User: Which surface does this nanobody cover on its target, an iron-only hydrogenase system regulator from Bacteroidota, or possibly one domain of it?

Target: MSYNIIGILVRKPEAGSIKLQEVLTRYGNVIRNRLGIHRDEVAGGIIILDIYGDNNQKELFYKELDSIDGIEYKHINL

Starting nanobody: QVQLVESGGGLVQAGGSLRLSCAASESMLYLSAMGWFRQAPGPEREFVATIGVYSGRTYYRNSVKGRFTISRDNAKNTVYLQMNNMKPEDTAVYYCAASQTSRATDPELYDYWGQGTQVTVSS

Structure prediction before any mutation:
Amino acid sequence: MSYNIIGILVRKPEAGSIKLQEVLTRYGNVIRNRLGIHRDEVAGGIIILDIYGDNNQKELFYKELDSIDGIEYKHINL
Amino acid sequence: QVQLVESGGGLVQAGGSLRLSCAASESMLYLSAMGWFRQAPGPEREFVATIGVYSGRTYYRNSVKGRFTISRDNAKNTVYLQMNNMKPEDTAVYYCAASQTSRATDPELYDYWGQGTQVTVSS
Repeated sequence: MSYNIIGILVRKPEAGSIKLQEVLTRYGNVIRNRLGIHRDEVAGGIIILDIYGDNNQKELFYKELDSIDGIEYKHINL
Repeated sequence: QVQLVESGGGLVQAGGSLRLSCAASESMLYLSAMGWFRQAPGPEREFVATIGVYSGRTYYRNSVKGRFTISRDNAKNTVYLQMNNMKPEDTAVYYCAASQTSRATDPELYDYWGQGTQVTVSS
């Protein structure tokens, strides 16, 4: 069994936070666990997601993430 | 492992066009970006263009905006760089690269690299 983790840096929350929250809500079915981390140097914080489920739904989720201004994300496959 | 294979390099006259292709050996599900870098004589690979694997969003080095277009064909796991109105300063080895990090323009964020293809622009 592999584990899919997404790390999200919210660098410009004024540009990305509303859309990001909408996307996270819409794709709640592929998000097993969600952790928020506050760091002074990252204005909107860091969000860690434990991703699971259907590959087609994951691709749609990643497409939405990729469209959001003001964030960066990285795939981690464990 | 993802393997990247470039093609389409060669010699072109100034003002001419070339199209580079980069085929990936497998599904890009766990990658966030693909892009093109170039290296003229000297130590550094220079960012040229990147495209989001899922969204198709593009970013370009300022000096190539309006002349180069990056695109992708998801069905073939292939990324293209259309280079128009080429100039002698575009002469370089062009590398295809892929990253797990979104919006990556720094070569240090790229984990997979092609072999490179020579592009030479004669005046």

Expert: It covers a helix and the neighbouring strands. CDR1 and CDR2 touch both, while CDR3 runs along a strand. Every structure and change in binding here comes from computation, not measurement. Numbering is sequential along each chain, without an antibody scheme. Each step alters the template, the best nanobody so far.

User: What do Ser55Asn and Ser102Leu together do to affinity? Ser55, in CDR2, hydrogen-bonds to target Asp66, and Ser102, in CDR3, to the backbone of target Tyr73.

Expert: They sharply reduce predicted affinity. The variant cannot be placed reliably, so its contacts are unknown and neither swap can be singled out.

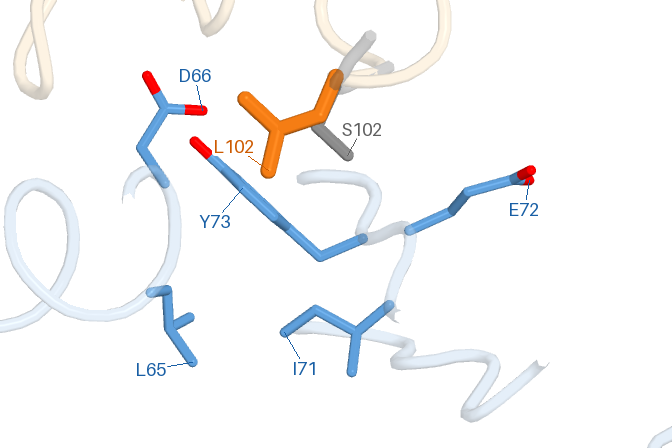
Ser102Leu overlaid on the earlier pose near target Asp66 and Tyr73, with the old side chain gray, the new one orange and target residues blue. Each close-up shows one of several predicted models, with close polar atoms joined by dashes; some don't hold up in repeat predictions, and the text doesn't count them.

User: Does Tyr54Arg in CDR2 make the binder stick better? The tyrosine rests against target Tyr62, Lys63 and His75.

Expert: No, predicted binding is worse. No dependable pose emerges, though a positive charge near Lys63 could be unwelcome.

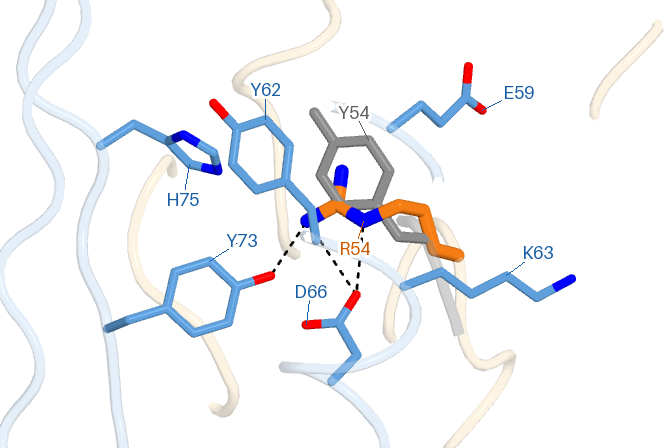
Tyr54Arg near target Tyr62, Lys63 and His75.

User: Does Tyr54His with Ser55Gly improve or worsen binding? These replace the same ring and the serine bonded to target Asp66.

Expert: The pair improves predicted binding and becomes the template. His54 hydrogen-bonds to target Glu59 while still touching Tyr62 and Lys63, and Gly55 keeps the backbone bond to Asp66. Binder Tyr30 gains hydrogen bonds to target Asn4 and Lys58, and binder Leu29 reaches target Asn55. Smaller residues may let the loops settle better, but this step cannot divide the credit.

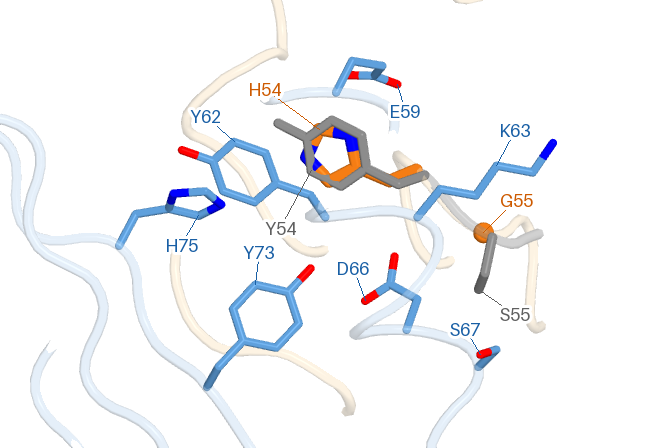
Tyr54His and Ser55Gly beside target Glu59, Tyr62, Lys63 and Asp66.

User: How would Ser102Val change engagement? The serine bonds to the backbone of target Tyr73 through both its own backbone and its hydroxyl.

Expert: It greatly weakens modelled engagement. The pose is uncertain, but valine has no hydroxyl to supply that second bond, which may explain the loss.

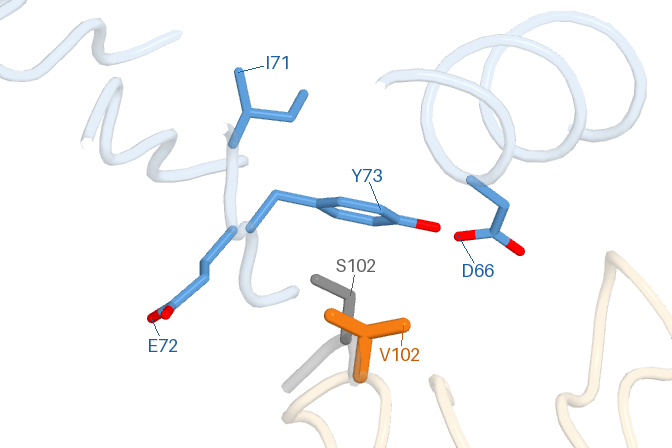
Ser102Val near target Ile71, Glu72 and Tyr73.

User: What does Ser32Ala in CDR1 do to affinity? In the template, Ser32 touches target Tyr73 and hydrogen-bonds to His75.

Expert: It raises predicted affinity substantially and joins the template. Alanine keeps the Tyr73 contact and gives up the hydrogen bond. Perhaps a methyl suits the aromatic neighbour better than a hydroxyl that must shed water, though the contacts alone don't explain so large a gain.

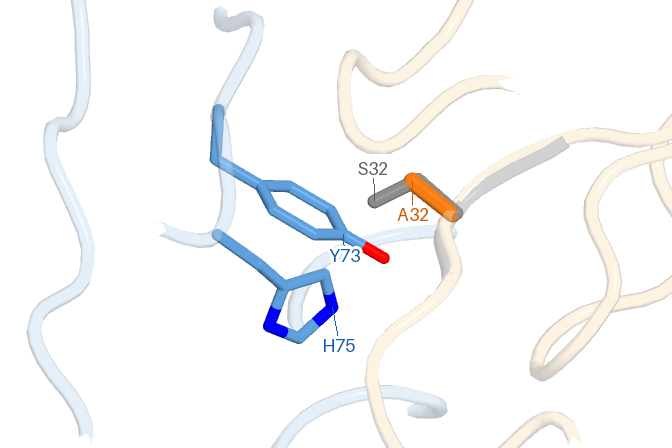
Ser32Ala beside target Tyr73 and His75.

User: Do Gln100Leu and Arg103Gly in CDR3 make it stick better? Gln100 lies against target His75, pairing backbone to backbone, and Arg103 bonds to the backbones of target Ile68 and Ile71.

Expert: No, predicted binding is much worse. Leu100 keeps the His75 contacts and adds Lys74, but Gly103 holds nothing consistently. Losing the arginine's anchor probably contributes, although the two effects are mixed here.

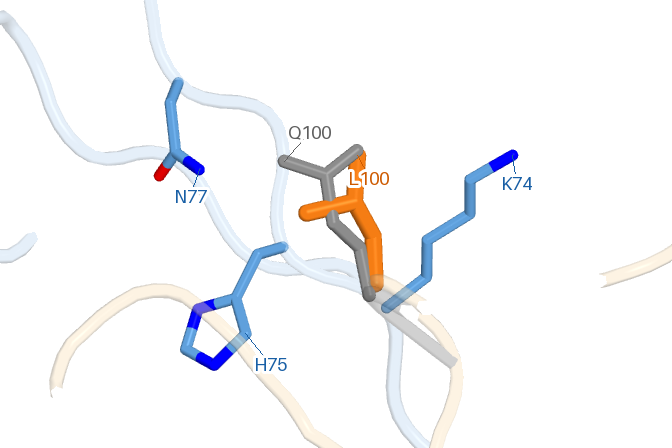
Gln100Leu beside target Lys74, His75 and Asn77.

User: Does Gln100Leu alone, at that His75 contact, improve or worsen binding?

Expert: It worsens binding in the prediction, though less than the pair, suggesting that Arg103 matters too. Leucine again touches target Lys74 and His75 and keeps the backbone bond. These polar surroundings may favor glutamine.

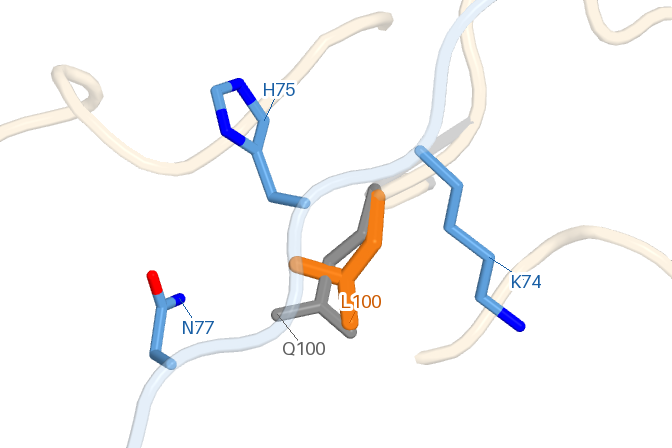
Gln100Leu next to target Lys74 and His75.

User: How would Ser102Tyr, replacing the serine bonded to target Tyr73, change engagement?

Expert: Computed engagement is far weaker. Tyrosine keeps the backbone pairing and reaches the backbone of target Asp66, but the side-chain bond to Tyr73 disappears, as does binder Leu31's backbone bond to target His75. Like valine, it apparently cannot replace a short, well-placed hydroxyl.

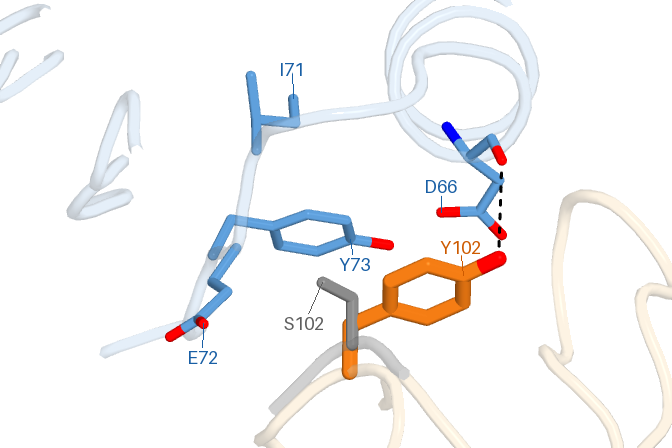
Ser102Tyr among target Asp66, Ile71 and Tyr73.

User: What does Gly55Gln do to affinity? The glycine has only its backbone bond to target Asp66.

Expert: It reduces predicted affinity. Glutamine keeps that bond and adds contact with target Lys63, Asp66 and Ser67, so the contacts don't explain the decline.

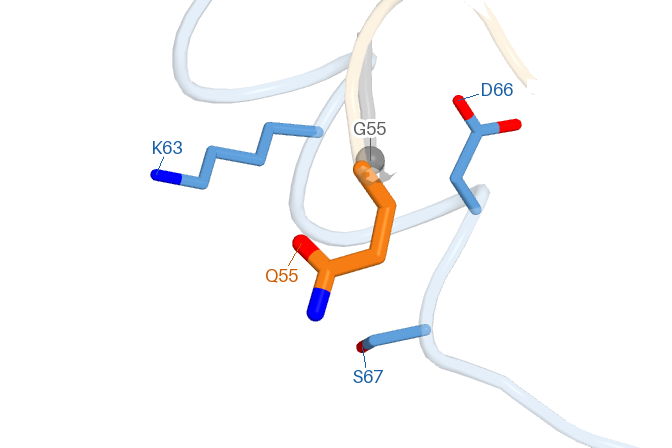
Gly55Gln beside target Lys63, Asp66 and Ser67.

User: Does Ala32Pro make it stick better? The alanine sits against target Tyr73.

Expert: No, it is predicted to bind less well. Proline touches Tyr73 and His75, binder Tyr30 also meets His75, and binder Asp111 gains a salt bridge to target Lys74. However, binder Leu31 loses its backbone bond to His75, perhaps because proline's rigid ring reshapes CDR1.

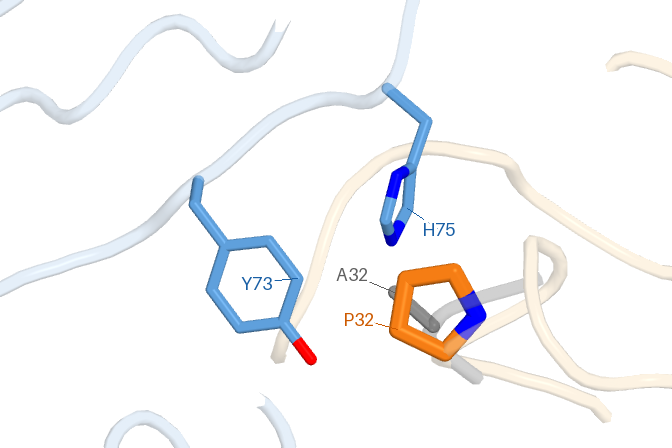
Ala32Pro against target Tyr73 and His75.

User: Does Gly52His with Gln100Leu improve or worsen binding? Gly52, in CDR2, only grazes target Asp66, and Gln100 pairs with target His75.

Expert: Predicted binding worsens greatly, and no trustworthy pose results. Leu100 alone costs less, so histidine probably adds harm, possibly through crowding.

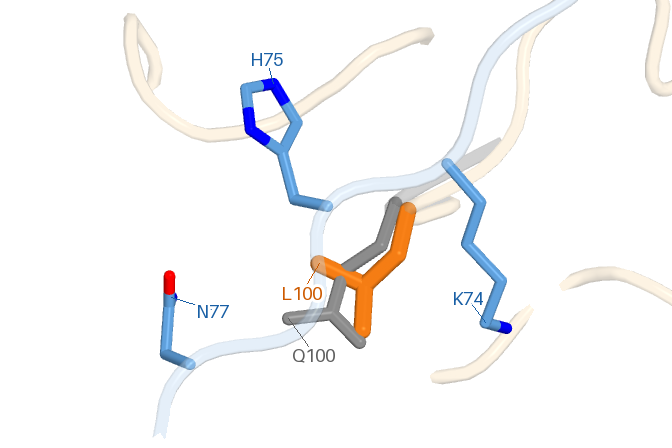
Gln100Leu overlaid on the earlier pose near target Lys74, His75 and Asn77.

User: How would Gly52Glu, at that faint contact with target Asp66, change engagement?

Expert: It weakens modelled engagement severely. Glutamate presses against Asp66, bringing two negative charges together, so repulsion and crowding are both plausible.

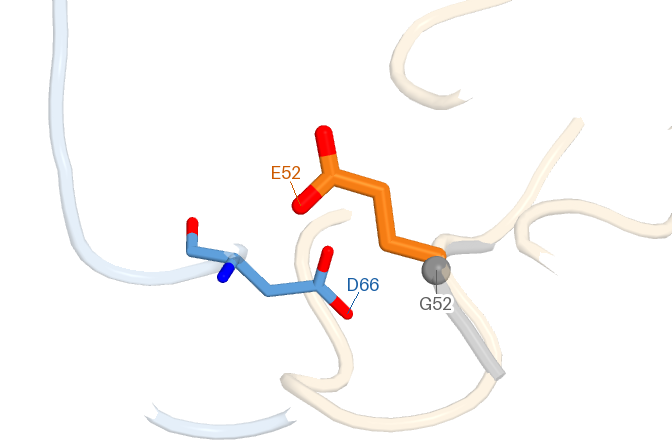
Gly52Glu next to target Asp66.

User: What do Gly52Arg and His54Tyr do to affinity? Gly52 skims target Asp66, while His54 bonds to Glu59 and Asp66 and touches Tyr62 and Lys63.

Expert: They reduce predicted affinity steeply. Arg52 bonds to Asp66's backbone without forming a salt bridge, and Tyr54 loses the Glu59 hydrogen bond. Binder Arg103 trades its bond to target Ile68 for a salt bridge with Glu72, and binder Tyr30 and Leu31 lose their bonds to target Lys58 and His75. The added bulk may unsettle the loops, but either swap could be responsible.

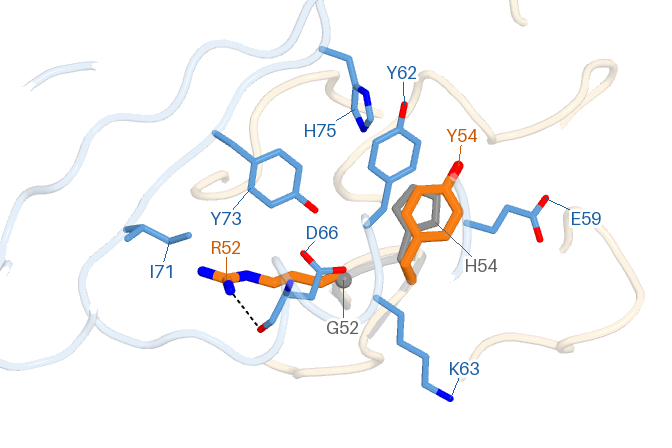
Gly52Arg and His54Tyr near target Glu59, Tyr62, Lys63 and Asp66.

User: Does Leu31Val in CDR1 make it stick better? Leu31 hydrogen-bonds through its backbone to target His75.

Expert: No, computed binding is worse. Valine scarcely reaches His75, perhaps because branching close to the backbone shifts the loop out of bonding position.

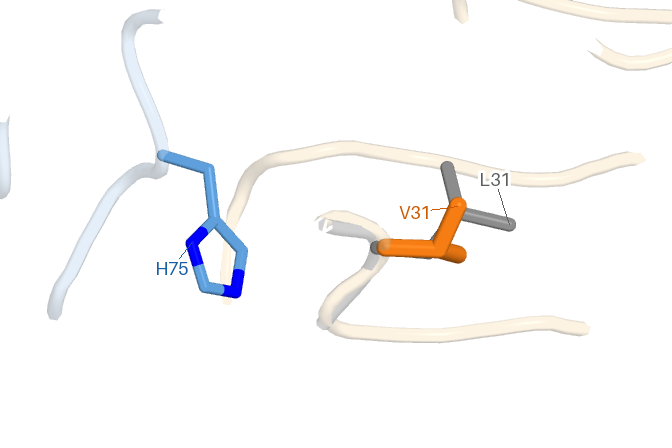
Leu31Val near target His75.

User: Does Leu29Ile with Ala32Pro improve or worsen binding? Leu29, in CDR1, lies across target Asn55, Lys58, Glu59 and Tyr62, and Ala32 meets Tyr73.

Expert: The pair worsens predicted binding considerably, more than proline alone. Pro32 and binder Tyr30 again touch target His75, while binder Leu31 loses its bond there. Ile29 keeps only Glu59 and Tyr62, suggesting that leucine's shape fits the helix better.

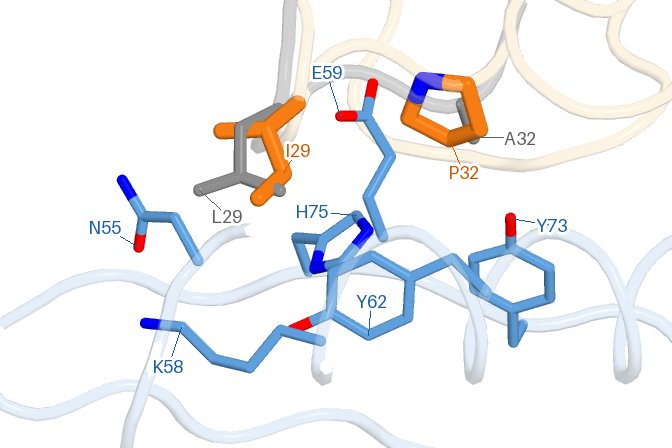
Leu29Ile and Ala32Pro near target Asn55, Lys58, Glu59, Tyr62, Tyr73 and His75.

User: How would Tyr30Thr with Thr101Trp change engagement? Tyr30, in CDR1, bonds to target Asn4 and Lys58 and touches Asn77. Thr101, in CDR3, brushes target Glu72, Tyr73 and Lys74.

Expert: Predicted engagement is about unchanged, so the template stays. Thr30 retains only Asn77, while Trp101 lies against target Leu9, Tyr73 and Lys74. A loss and a gain may cancel, but neither swap is isolated.

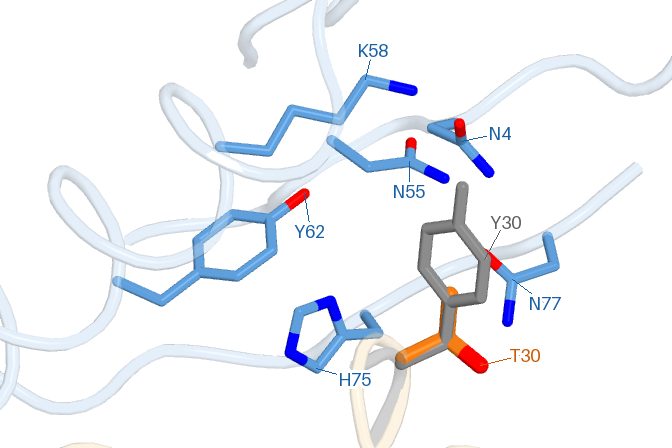
Tyr30Thr near target Asn4, Lys58 and Asn77.

User: What does Gly55Trp do to affinity, given glycine's lone backbone bond to target Asp66?

Expert: It leaves predicted affinity about level and is not carried forward. Tryptophan keeps the bond and touches target Lys63, Asp66 and Ser67, while binder Arg57 gains a bond to Ser67's backbone. There seems to be room here, so size alone is unlikely to explain glutamine's result.

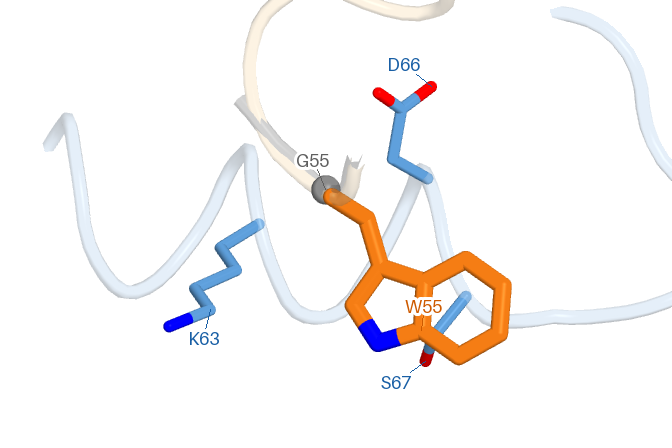
Gly55Trp beside target Lys63, Asp66 and Ser67.

User: Does Tyr30Trp make it stick better? It replaces the tyrosine bonded to target Asn4 and Lys58.

Expert: No, modelled binding is worse. Like threonine, tryptophan keeps only the Asn77 contact. Both probably lack a suitably placed hydroxyl, and here no second swap can compensate.

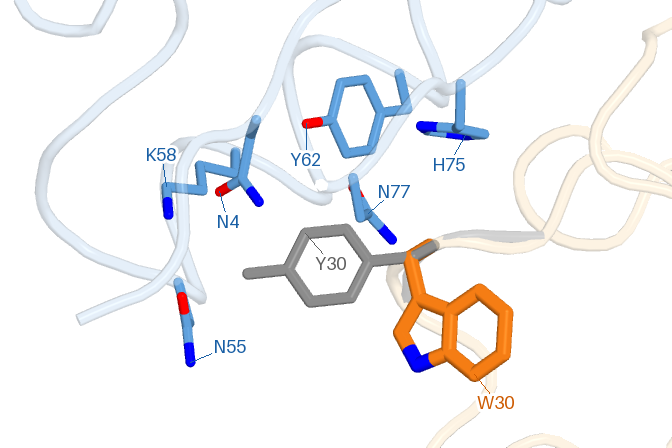
Tyr30Trp near target Asn4, Lys58 and Asn77.

User: Does His54Tyr alone improve or worsen binding? The histidine bonds to target Glu59 and Asp66 and rests against Tyr62 and Lys63.

Expert: It worsens predicted binding greatly. Tyrosine keeps the surface contacts and the backbone bond to Asp66, and binder Arg57 gains a bond to target Ser67. Yet the Glu59 hydrogen bond goes, along with those from binder Tyr30 and Leu31 to target Lys58 and His75. Histidine's compact polar ring seems to suit the helix while letting CDR1 stay seated.

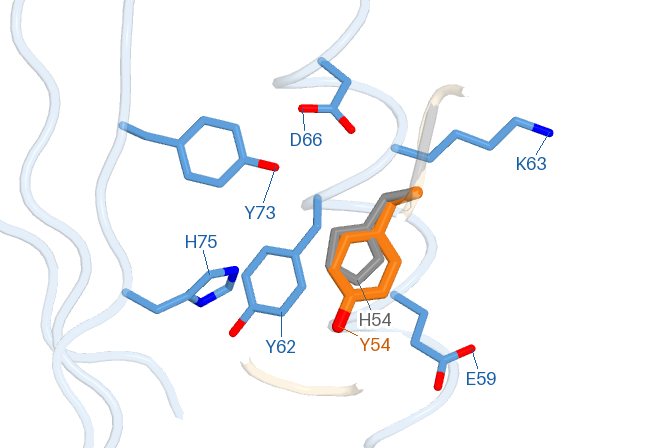
His54Tyr beside target Glu59, Tyr62, Lys63 and Asp66.

User: Which design comes out best overall?

Expert: The template carrying Ser32Ala, Tyr54His and Ser55Gly. It is predicted to bind far better than the starting nanobody, with a confidently modelled interface.

Final nanobody: QVQLVESGGGLVQAGGSLRLSCAASESMLYLAAMGWFRQAPGPEREFVATIGVHGGRTYYRNSVKGRFTISRDNAKNTVYLQMNNMKPEDTAVYYCAASQTSRATDPELYDYWGQGTQVTVSS

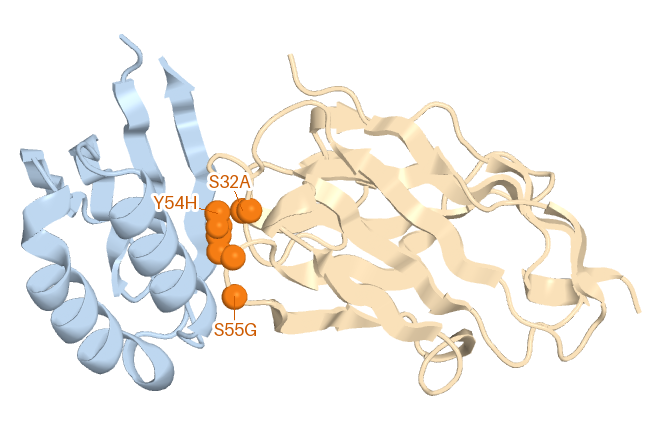
The final complex, with the target pale blue, the binder pale orange and side chains that differ from the start as orange spheres.

User: What does this target want from a binder?

Expert: Along the helix, the predictions favor Leu29 for its shape, Tyr30 for its bonds to target Asn4 and Lys58, and His54 for its bond to Glu59. They favor glycine at binder position 52, beside target Asp66. Position 55 keeps its backbone bond to Asp66 with glycine or tryptophan at little difference, whereas glutamine fares worse.

Along the strand, they favor a small nonpolar Ala32 against target Tyr73, Leu31 and polar Gln100 bonding through their backbones to His75, and Ser102's short hydroxyl at Tyr73's backbone. Long, basic side chains hold the adjoining loop, with Arg103 bonding to the backbones of target Ile68 and Ile71, and Arg57, never varied, pairing with Asp69.

The predictions argue against proline at binder position 32, early branching at 29 or 31, tryptophan at 30, bulk or negative charge at 52, tyrosine or arginine at 54, leucine at 100 and larger residues at 102. Extra contacts seldom make up for disturbing the hydrogen bonds already in place.